# Substitutions in an antibody Fv against a DUF1330 domain-containing protein

The target is a DUF1330 domain-containing protein.

Target sequence: MPAAYALAHLHGRSPHPDVIEYLERIQATLDPFHGRFLIHGDTLEVVEGEWPGSVVLIEFPGGMADAREWYASPAYQDILALRTDHTDGDVILADGVGPGYDPLERAEKLRSADPTGYAR

Starting Fv, numbered sequentially along each chain: VH: EVQLVQSGAEVKKPGESLKISCKGSGYFFAVQWIGWVRQMPGKGLEWMGMILPNNSKTYYSEKFKVQVTISADKSISTAYLQWSSLKASDTAMYYCARRRLPRPKAFDYWGQGTLVTVSS VL: DIVMTQTPLSLSVTPGQPASISCRSSQSLVGKSNRHGLHWYLQKPGQSPQLLIYEASKRASGVPDRFSGSGSGTDFTLKISRVEAEDVGVYYCMQSKGDINTFGQGTKVEIK

Folding the sequences together gives this model.
């Protein structure tokens, strides 16, 4: 079962005691679902395009079902507004790839869907 | 891609019951609000109410709270708007729309509308 | 309930010229962290409404930069810097300060 991820692009922040409370409580909401932070900070380097703000990456080794149940959980829902009232941004939940994933698999699918081959 | 697909047009007589549906896809349905909006022929938009499918928390406009029932079945990603006894004045276009939880508190995706005609 | 009042109710615009629509609320729409619970929608003829501007001034994804929103408190404005034929339709403001939402009456924009 591939891991799943919560990825957040956060910007437009206002420092607020609620945001601090959110940070103090979020890990307890993740623990029942084995969620763990992989990236949580402002240290990033933009190499293409624009990325105002910061990034958060949380891994759920148990997969998308755990990520969805975490987000919908009463414990997380109780603290959600503490962040969102004071922070702009987007949050997604995404599947990881399986063991042995090879990007050539995607290249082959694109060639099969487009017989002209221009998607190389 | 986020889609909200509504059930088809209805032609009814006064006193009949009706339940129309709004099926969401392409996103985590249970954790986003679904609102219902009425538009009478030649008139503006009227917010009727909204539901959060995850816990069935529901809010109604004062005007509509005894006239309709809003419900959802998160297992099939579907929200409903229901009348127990239709009146001719219920003739209108009815839209469902997604309001992101917790923000922005704006309706970012809309269904195609369900035309309900009630005539004697 | 919070009452939303739009002016004008109808507007006829020469293509390429600016347009401005006002929305006033019966109560302040200032929320937490100075967010404004005021949004703008466009309903093109025969279509569902679409979000244009949220939180008074932020453009929704895919909305051209000729649309802008401004205002605070109880007074809000939607501006179209250069009206195009595809901009015809009815514009609505909507408040979402609390758990109850309210639309304005709508402003019909036509090309003359």
């Amino acid at each position: 079962m591939p891991a799943a991820y919560a990825l957040a692009h956060l910007h437009g922040r206002s420092p607020h005691p609620d945001v601090i409370e959110y940070l103090e409580r979020i890990q307890a909401t993740l623990d029942p679902f084995h969620g763990r932070f992989l990236i949580h900070g402002d240290t990033l380097e933009v190499v293409e395009g624009e990325w105002p703000g910061s990034v958060v990456l949380i891994e759920f080794p148990g997969g998308m079902a755990d990520a969805r149940e975490w987000y919908a959980s009463p414990a997380y829902q109780d603290i959600l507004a503490l962040r969102t009232d004071h922070t702009d941004g987007d949050v997604i939940l995404a599947d990881g790839v399986g063991p042995g994933y090879d990007p050539l698999e995607r290249a082959e699918k694109l060639r099969s869907a487009d017989p002209t081959g221009y998607a190389r | 891609e986020v889609q909200l697909v509504q059930s088809g047009a209805e032609v009814k007589k006064p006193g009949e019951s009706l339940k129309i549906s709004c099926k969401g896809s392409g996103y985590f349905f249970a954790v986003q609000w679904i609102g219902w909006v009425r538009q009478m022929p030649g008139k503006g938009l009227e917010w009727m109410g909204m539901i959060l499918p995850n816990n069935s928390k529901t809010y109604y406009s004062e005007k509509f709270k005894v006239q309709v029932t809003i419900s959802a079945d998160k297992s099939i990603s579907t929200a409903y708007l229901q009348w127990s006894s239709l009146k001719a004045s219920d003739t209108a276009m009815y839209y469902c729309a997604r309001r992101r939880l917790p923000r922005p508190k704006a309706f970012d995706y809309w269904g195609q509308g369900t035309l309900v005609t009630v005539s004697s | 309930d919070i009452v939303m009042t739009q002016t004008p109710l109808s507007l006829s615009v020469t293509p390429g010229q600016p347009a401005s629509i006002s929305c006033r609320s019966s109560q302040s729409l200032v929320g937490k962290s100075n967010r404004h619970g005021l949004h703008w929608y466009l309903q093109k003829p025969g279509q569902s409404p679409q979000l244009l501007i949220y939180e008074a001034s932020k453009r929704a994804s895919g909305v051209p930069d000729r649309f802008s929103g401004s205002g605070s408190g109880t007074d809000f404005t939607l501006k179209i810097s250069r009206v195009e034929a595809e901009d015809v339709g009815v514009y609505y403001c909507m408040q979402s300060k609390g758990d109850i939402n309210t639309f304005g009456q709508g402003t019909k924009v036509e090309i003359k």

All structures and binding outcomes here are computed predictions, not experimental measurements.

## Step 1

Problem. VH F28, in CDR-H1, lies against target R68 and L93. With the starting design as the reference, what does VH F28D do?

Solution. The variant ranks far lower, and no reliable binding pose emerges. Aspartate could in principle pair with arginine, but it probably cannot replace a broad ring covering leucine and the nonpolar stem of arginine.

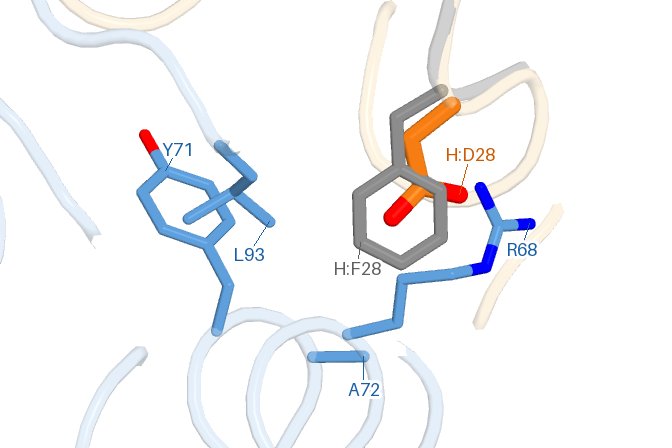
VH F28D is overlaid on the reference pose, with the old side chain gray, the new one orange, and target R68, Y71, A72 and L93 blue. In every panel, a dashed line is a polar contact in that particular model; the text goes by what most predictions agree on, which may be fewer bonds.

## Step 2

Problem. VH F28 touches target R68 and L93, while VH N54, in CDR-H2, hydrogen-bonds to the backbone of target A72. How does VH F28L/N54Y fare?

Solution. The pair is predicted to be very harmful, leaving the placement of the Fv uncertain. Losing either the ring or the backbone hydrogen bond could be responsible, and this step cannot separate them.

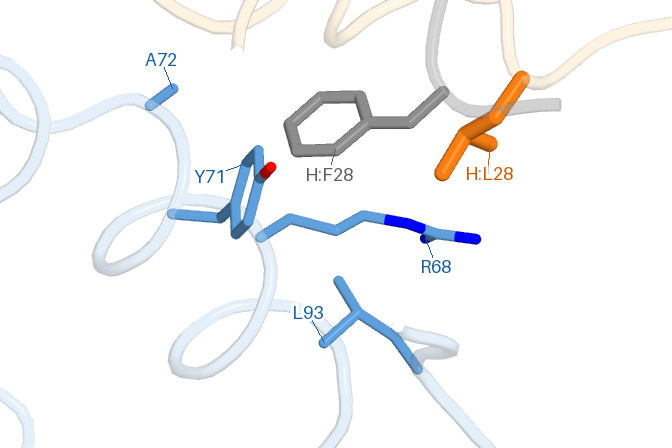
VH F28L is shown with target R68, Y71, A72 and L93.

## Step 3

Problem. VH F28L alone keeps a hydrophobic side chain where phenylalanine meets target R68 and L93. How does it compare with the reference?

Solution. It ranks far lower, again without a dependable pose, so this substitution is damaging by itself. Hydrophobicity seems insufficient here, and the reach and flat face of the ring probably matter.

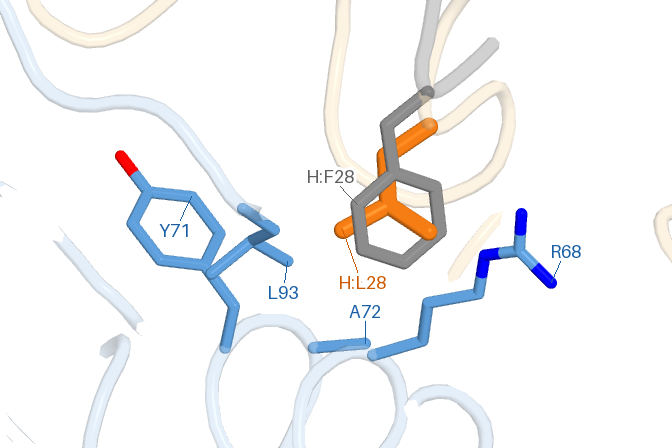
The single substitution VH F28L appears beside target R68, Y71, A72 and L93.

## Step 4

Problem. VH N54 bonds to the backbone of target A72, and VH L101, in CDR-H3, only grazes target Y71 and Q77. What follows from VH N54P/L101R?

Solution. The combination is predicted to be strongly deleterious and gives no well-defined complex. Proline cannot donate a hydrogen bond and may bend CDR-H2, while arginine may bring a charge that finds no partner. Either could explain the drop.

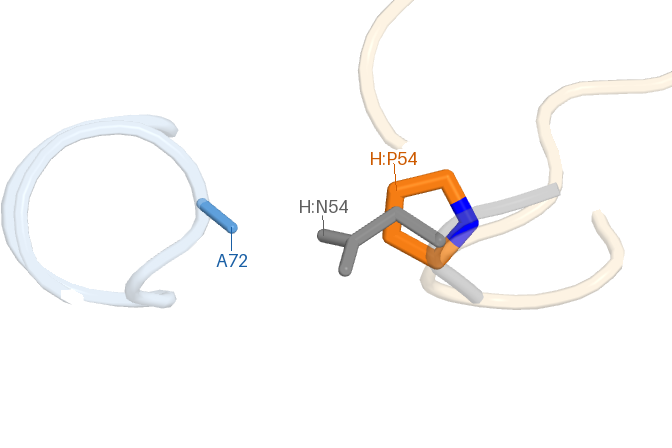
VH N54P is superimposed on the reference pose near target A72.

## Step 5

Problem. VH L52, in CDR-H2, has no consistent contact with the target. VL S33, in CDR-L1, hydrogen-bonds to target H86. What is the effect of VH L52F/VL S33M?

Solution. This variant ranks higher and becomes the reference. VH F52 reaches target Q77, and VL M33 lies along target G12, D85, H86 and T87. VH L101 takes over the contact with target L80 from VH P102, and VL R35 loses its hydrogen bond to the backbone of target D85. The added packing plausibly outweighs the lost bonds, though neither substitution can be credited alone.

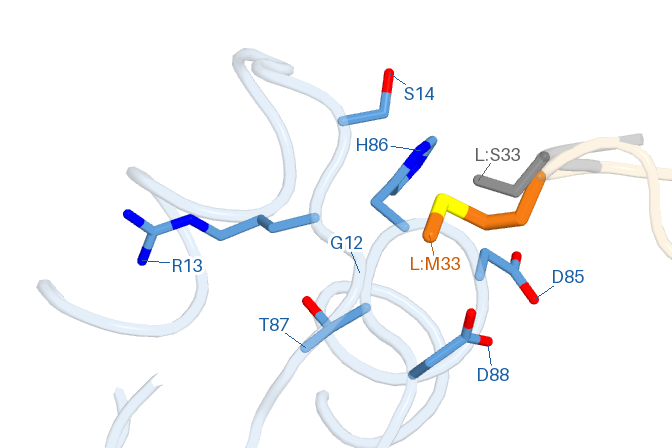
VL S33M is shown near target G12 and D85 to D88, with the earlier binder overlaid on the new pose.

## Step 6

Problem. VL M33 rests on target G12, D85, H86 and T87. Nearby, VL R35 bonds to the backbone of target T84 and T87 and forms a salt bridge with target D88. Where does VL M33F/R35W rank?

Solution. It ranks far lower, with no trustworthy pose. Tryptophan removes the positive charge facing target D88, and two rigid rings may fit poorly where flexible chains lay. Their separate effects are unknown.

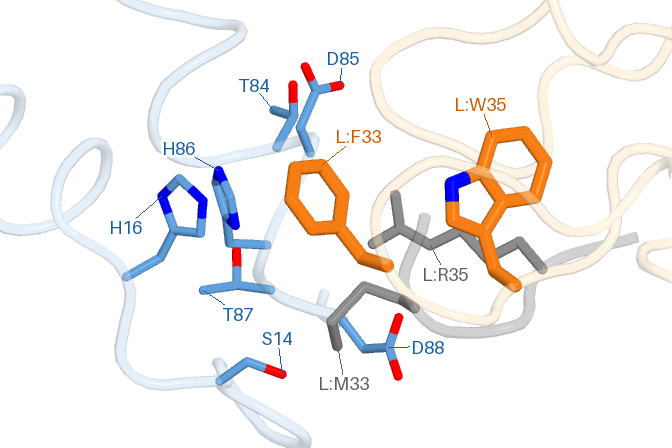
VL M33F/R35W is drawn with target S14, H16 and T84 to D88.

## Step 7

Problem. VL M33T changes only the methionine that touches target G12, D85, H86 and T87. What happens?

Solution. Threonine is predicted to be very harmful, and the Fv can no longer be placed with confidence. Shorter reach is probably only part of the reason, since the starting design has a defined pose with serine here. Branching next to the backbone may also disturb the loop.

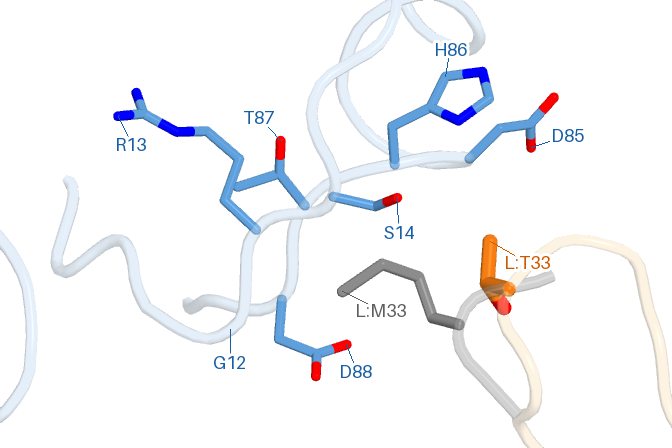
VL M33T is laid onto the reference pose beside target G12 to S14 and D85 to D88.

## Step 8

Problem. VH V31, in CDR-H1, sits against Y71 and A72 on a target helix. How does VH V31P compare?

Solution. Proline ranks lower. It keeps the contact with target Y71 but not with A72, which VH F28 now touches. VH F52 also parts from target Q77, and VH L101 from target L80. Proline's constrained backbone may shift how VH sits on this surface.

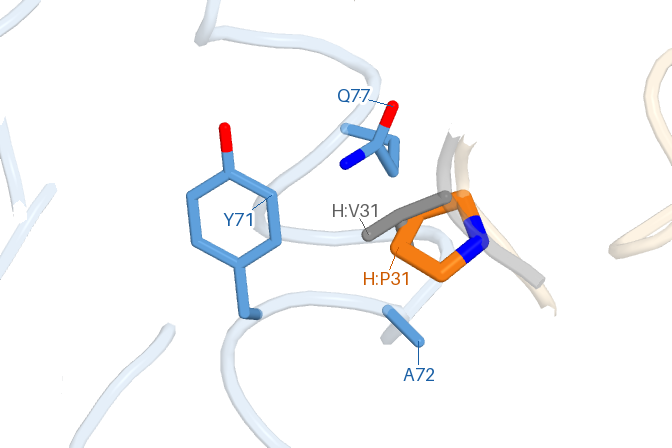
VH V31P is shown with target Y71, A72 and Q77.

## Step 9

Problem. VL K32, in CDR-L1, lies against target D85 and forms a salt bridge with it. What does VL K32R do?

Solution. The substitution is predicted to be deleterious. Arginine keeps both interactions and also touches target H86, so the contacts do not explain the decline.

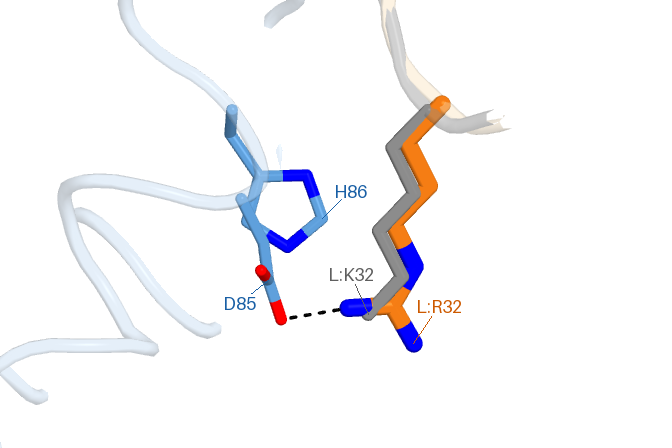
VL K32R appears next to target D85 and H86.

## Step 10

Problem. In the reference, VH L101 makes a nonpolar contact with target L80. How does VH L101S fare?

Solution. Serine is predicted to be beneficial and is carried into the new reference. It has no persistent contact with the target, so the gain is not evident from the interface. One possibility is that leucine fits this part of CDR-H3 awkwardly.

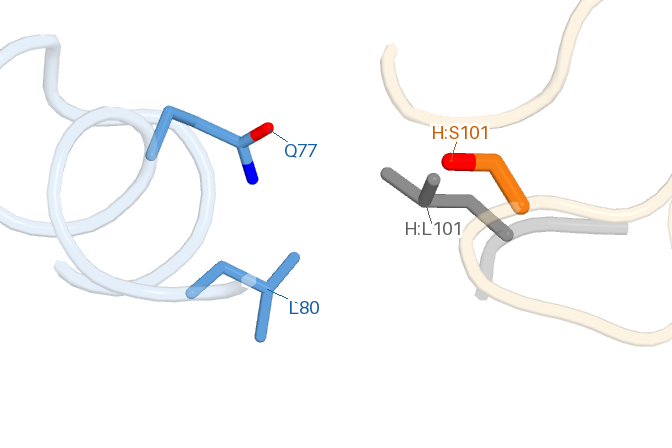
VH L101S is drawn with target Q77 and L80.

## Step 11

Problem. VH S101 makes no lasting contact, while VL R35 bonds to the backbone of target T84 and T87 and pairs with target D88. What results from VH S101Y/VL R35K?

Solution. The pair ranks higher, and both substitutions join the reference. VH Y101 lies against target Q77 and L80 and hydrogen-bonds to Q77. VL K35 keeps the salt bridge, while VH R103 takes over the backbone bonds to target T84 and T87. VL M33 gains contact with target D88 and loses it with R13, and VH F52 leaves target Q77.

Tyrosine may suit this mixed patch better than leucine or serine because it offers both a ring and a far-reaching polar group. Lysine may leave room for VH R103. Which matters more is unresolved.

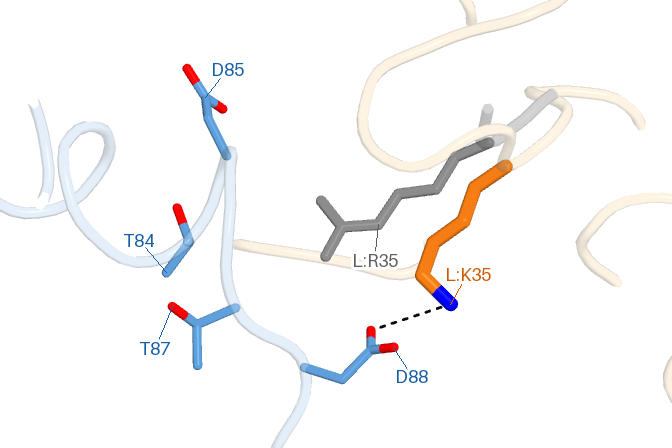
VL R35K is shown with target T84, D85, T87 and D88.

## Step 12

Problem. VH N54 touches target A72 and bonds to its backbone, and VL M33 spans target D85 to D88. Where does VH N54Y/VL M33S rank?

Solution. It ranks far lower than the reference. VH Y54 still touches target A72 but trades the backbone bond for a hydrogen bond to target E69. VL S33 bonds to the backbone of target D85 without methionine's packing. The new bonds apparently do not repay the losses, although the cost cannot be divided between the sites.

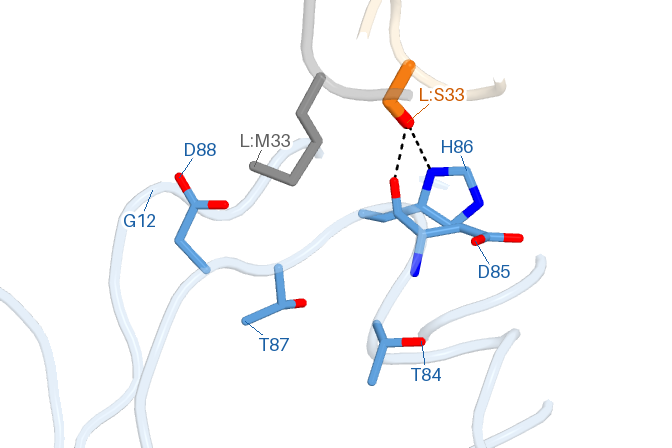
VL M33S appears with target G12 and T84 to D88.

## Step 13

Problem. VH F28 now contacts target R68, Y71 and L93. VH Y101 covers target Q77 and L80 and hydrogen-bonds to Q77. What is the effect of VH F28L/Y101M?

Solution. Together they are predicted to be very harmful. VH L28 keeps target R68 and Y71 but misses L93, and VH M101 retains only target L80. Step 3 suggests that VH F28L could account for much of the drop, and losing target Q77 may add to it.

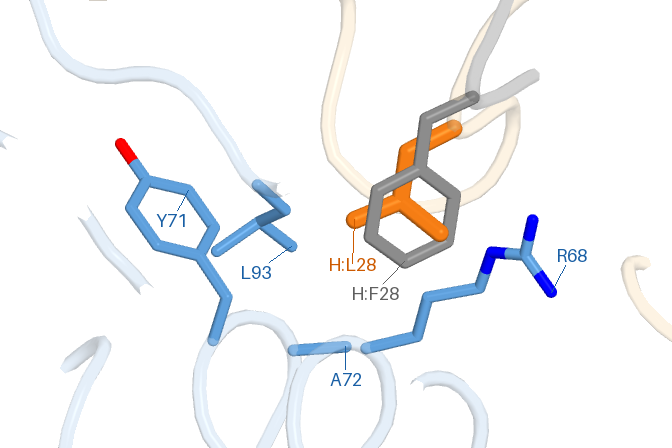
VH F28L is drawn among target R68, Y71, A72 and L93.

## Step 14

Problem. VH N54 hydrogen-bonds to the backbone of target A72, and VH Y101 to target Q77. VH N54L/Y101F gives each a nonpolar side chain of similar size. How does it fare?

Solution. The variant ranks far lower. VH L54 touches target A72 and Q77, VH F101 touches only target L80, and VH V31 loses target A72. Both hydrogen bonds are gone, which suggests that at least one of these polar groups matters.

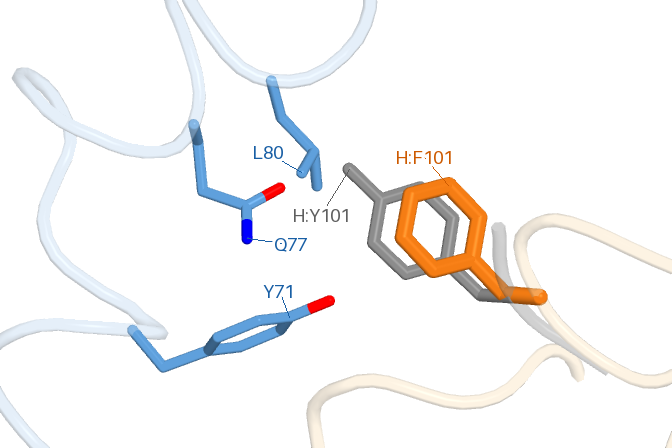
VH Y101F is shown beside target Y71, Q77 and L80.

## What the predictions favor for this target

The best design is the reference from step 11. It carries VH L52F/L101Y and VL S33M/R35K, ranks far higher than the start, and has a confidently predicted interface.

Final Fv: VH: EVQLVQSGAEVKKPGESLKISCKGSGYFFAVQWIGWVRQMPGKGLEWMGMIFPNNSKTYYSEKFKVQVTISADKSISTAYLQWSSLKASDTAMYYCARRRYPRPKAFDYWGQGTLVTVSS VL: DIVMTQTPLSLSVTPGQPASISCRSSQSLVGKMNKHGLHWYLQKPGQSPQLLIYEASKRASGVPDRFSGSGSGTDFTLKISRVEAEDVGVYYCMQSKGDINTFGQGTKVEIK

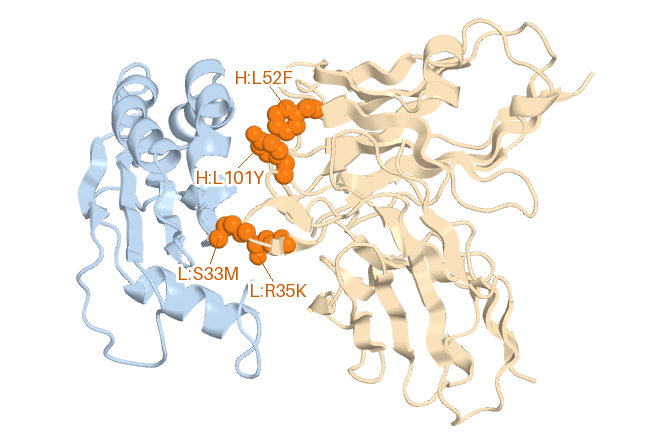
The final complex has the target in pale blue and the Fv in pale orange, with side chains that differ from the start as orange spheres.

On the VH side, the predictions favor phenylalanine at position 28 against target R68, Y71 and L93, and valine at 31 against target Y71 and A72. They also favor side chains that both pack and hydrogen-bond: VH N54 at target A72, and VH Y101 at target Q77 and L80. The evidence for those two comes from paired substitutions.

Along target T84 to D88, they favor positive charge and flexible packing. VH P102 rests on target T84, VH R103 bonds to the target backbone, and both VH R103 and VL K35 pair with target D88. VL K32 meets target D85, and the long, unbranched VL M33 lies across D85 to D88.

Single substitutions argue against aspartate or leucine at VH 28, proline at VH 31, arginine at VL 32 and threonine at VL 33. Paired ones argue against placing aromatic rings at both VL 33 and VL 35, and against stripping the polar groups from both VH 54 and VH 101.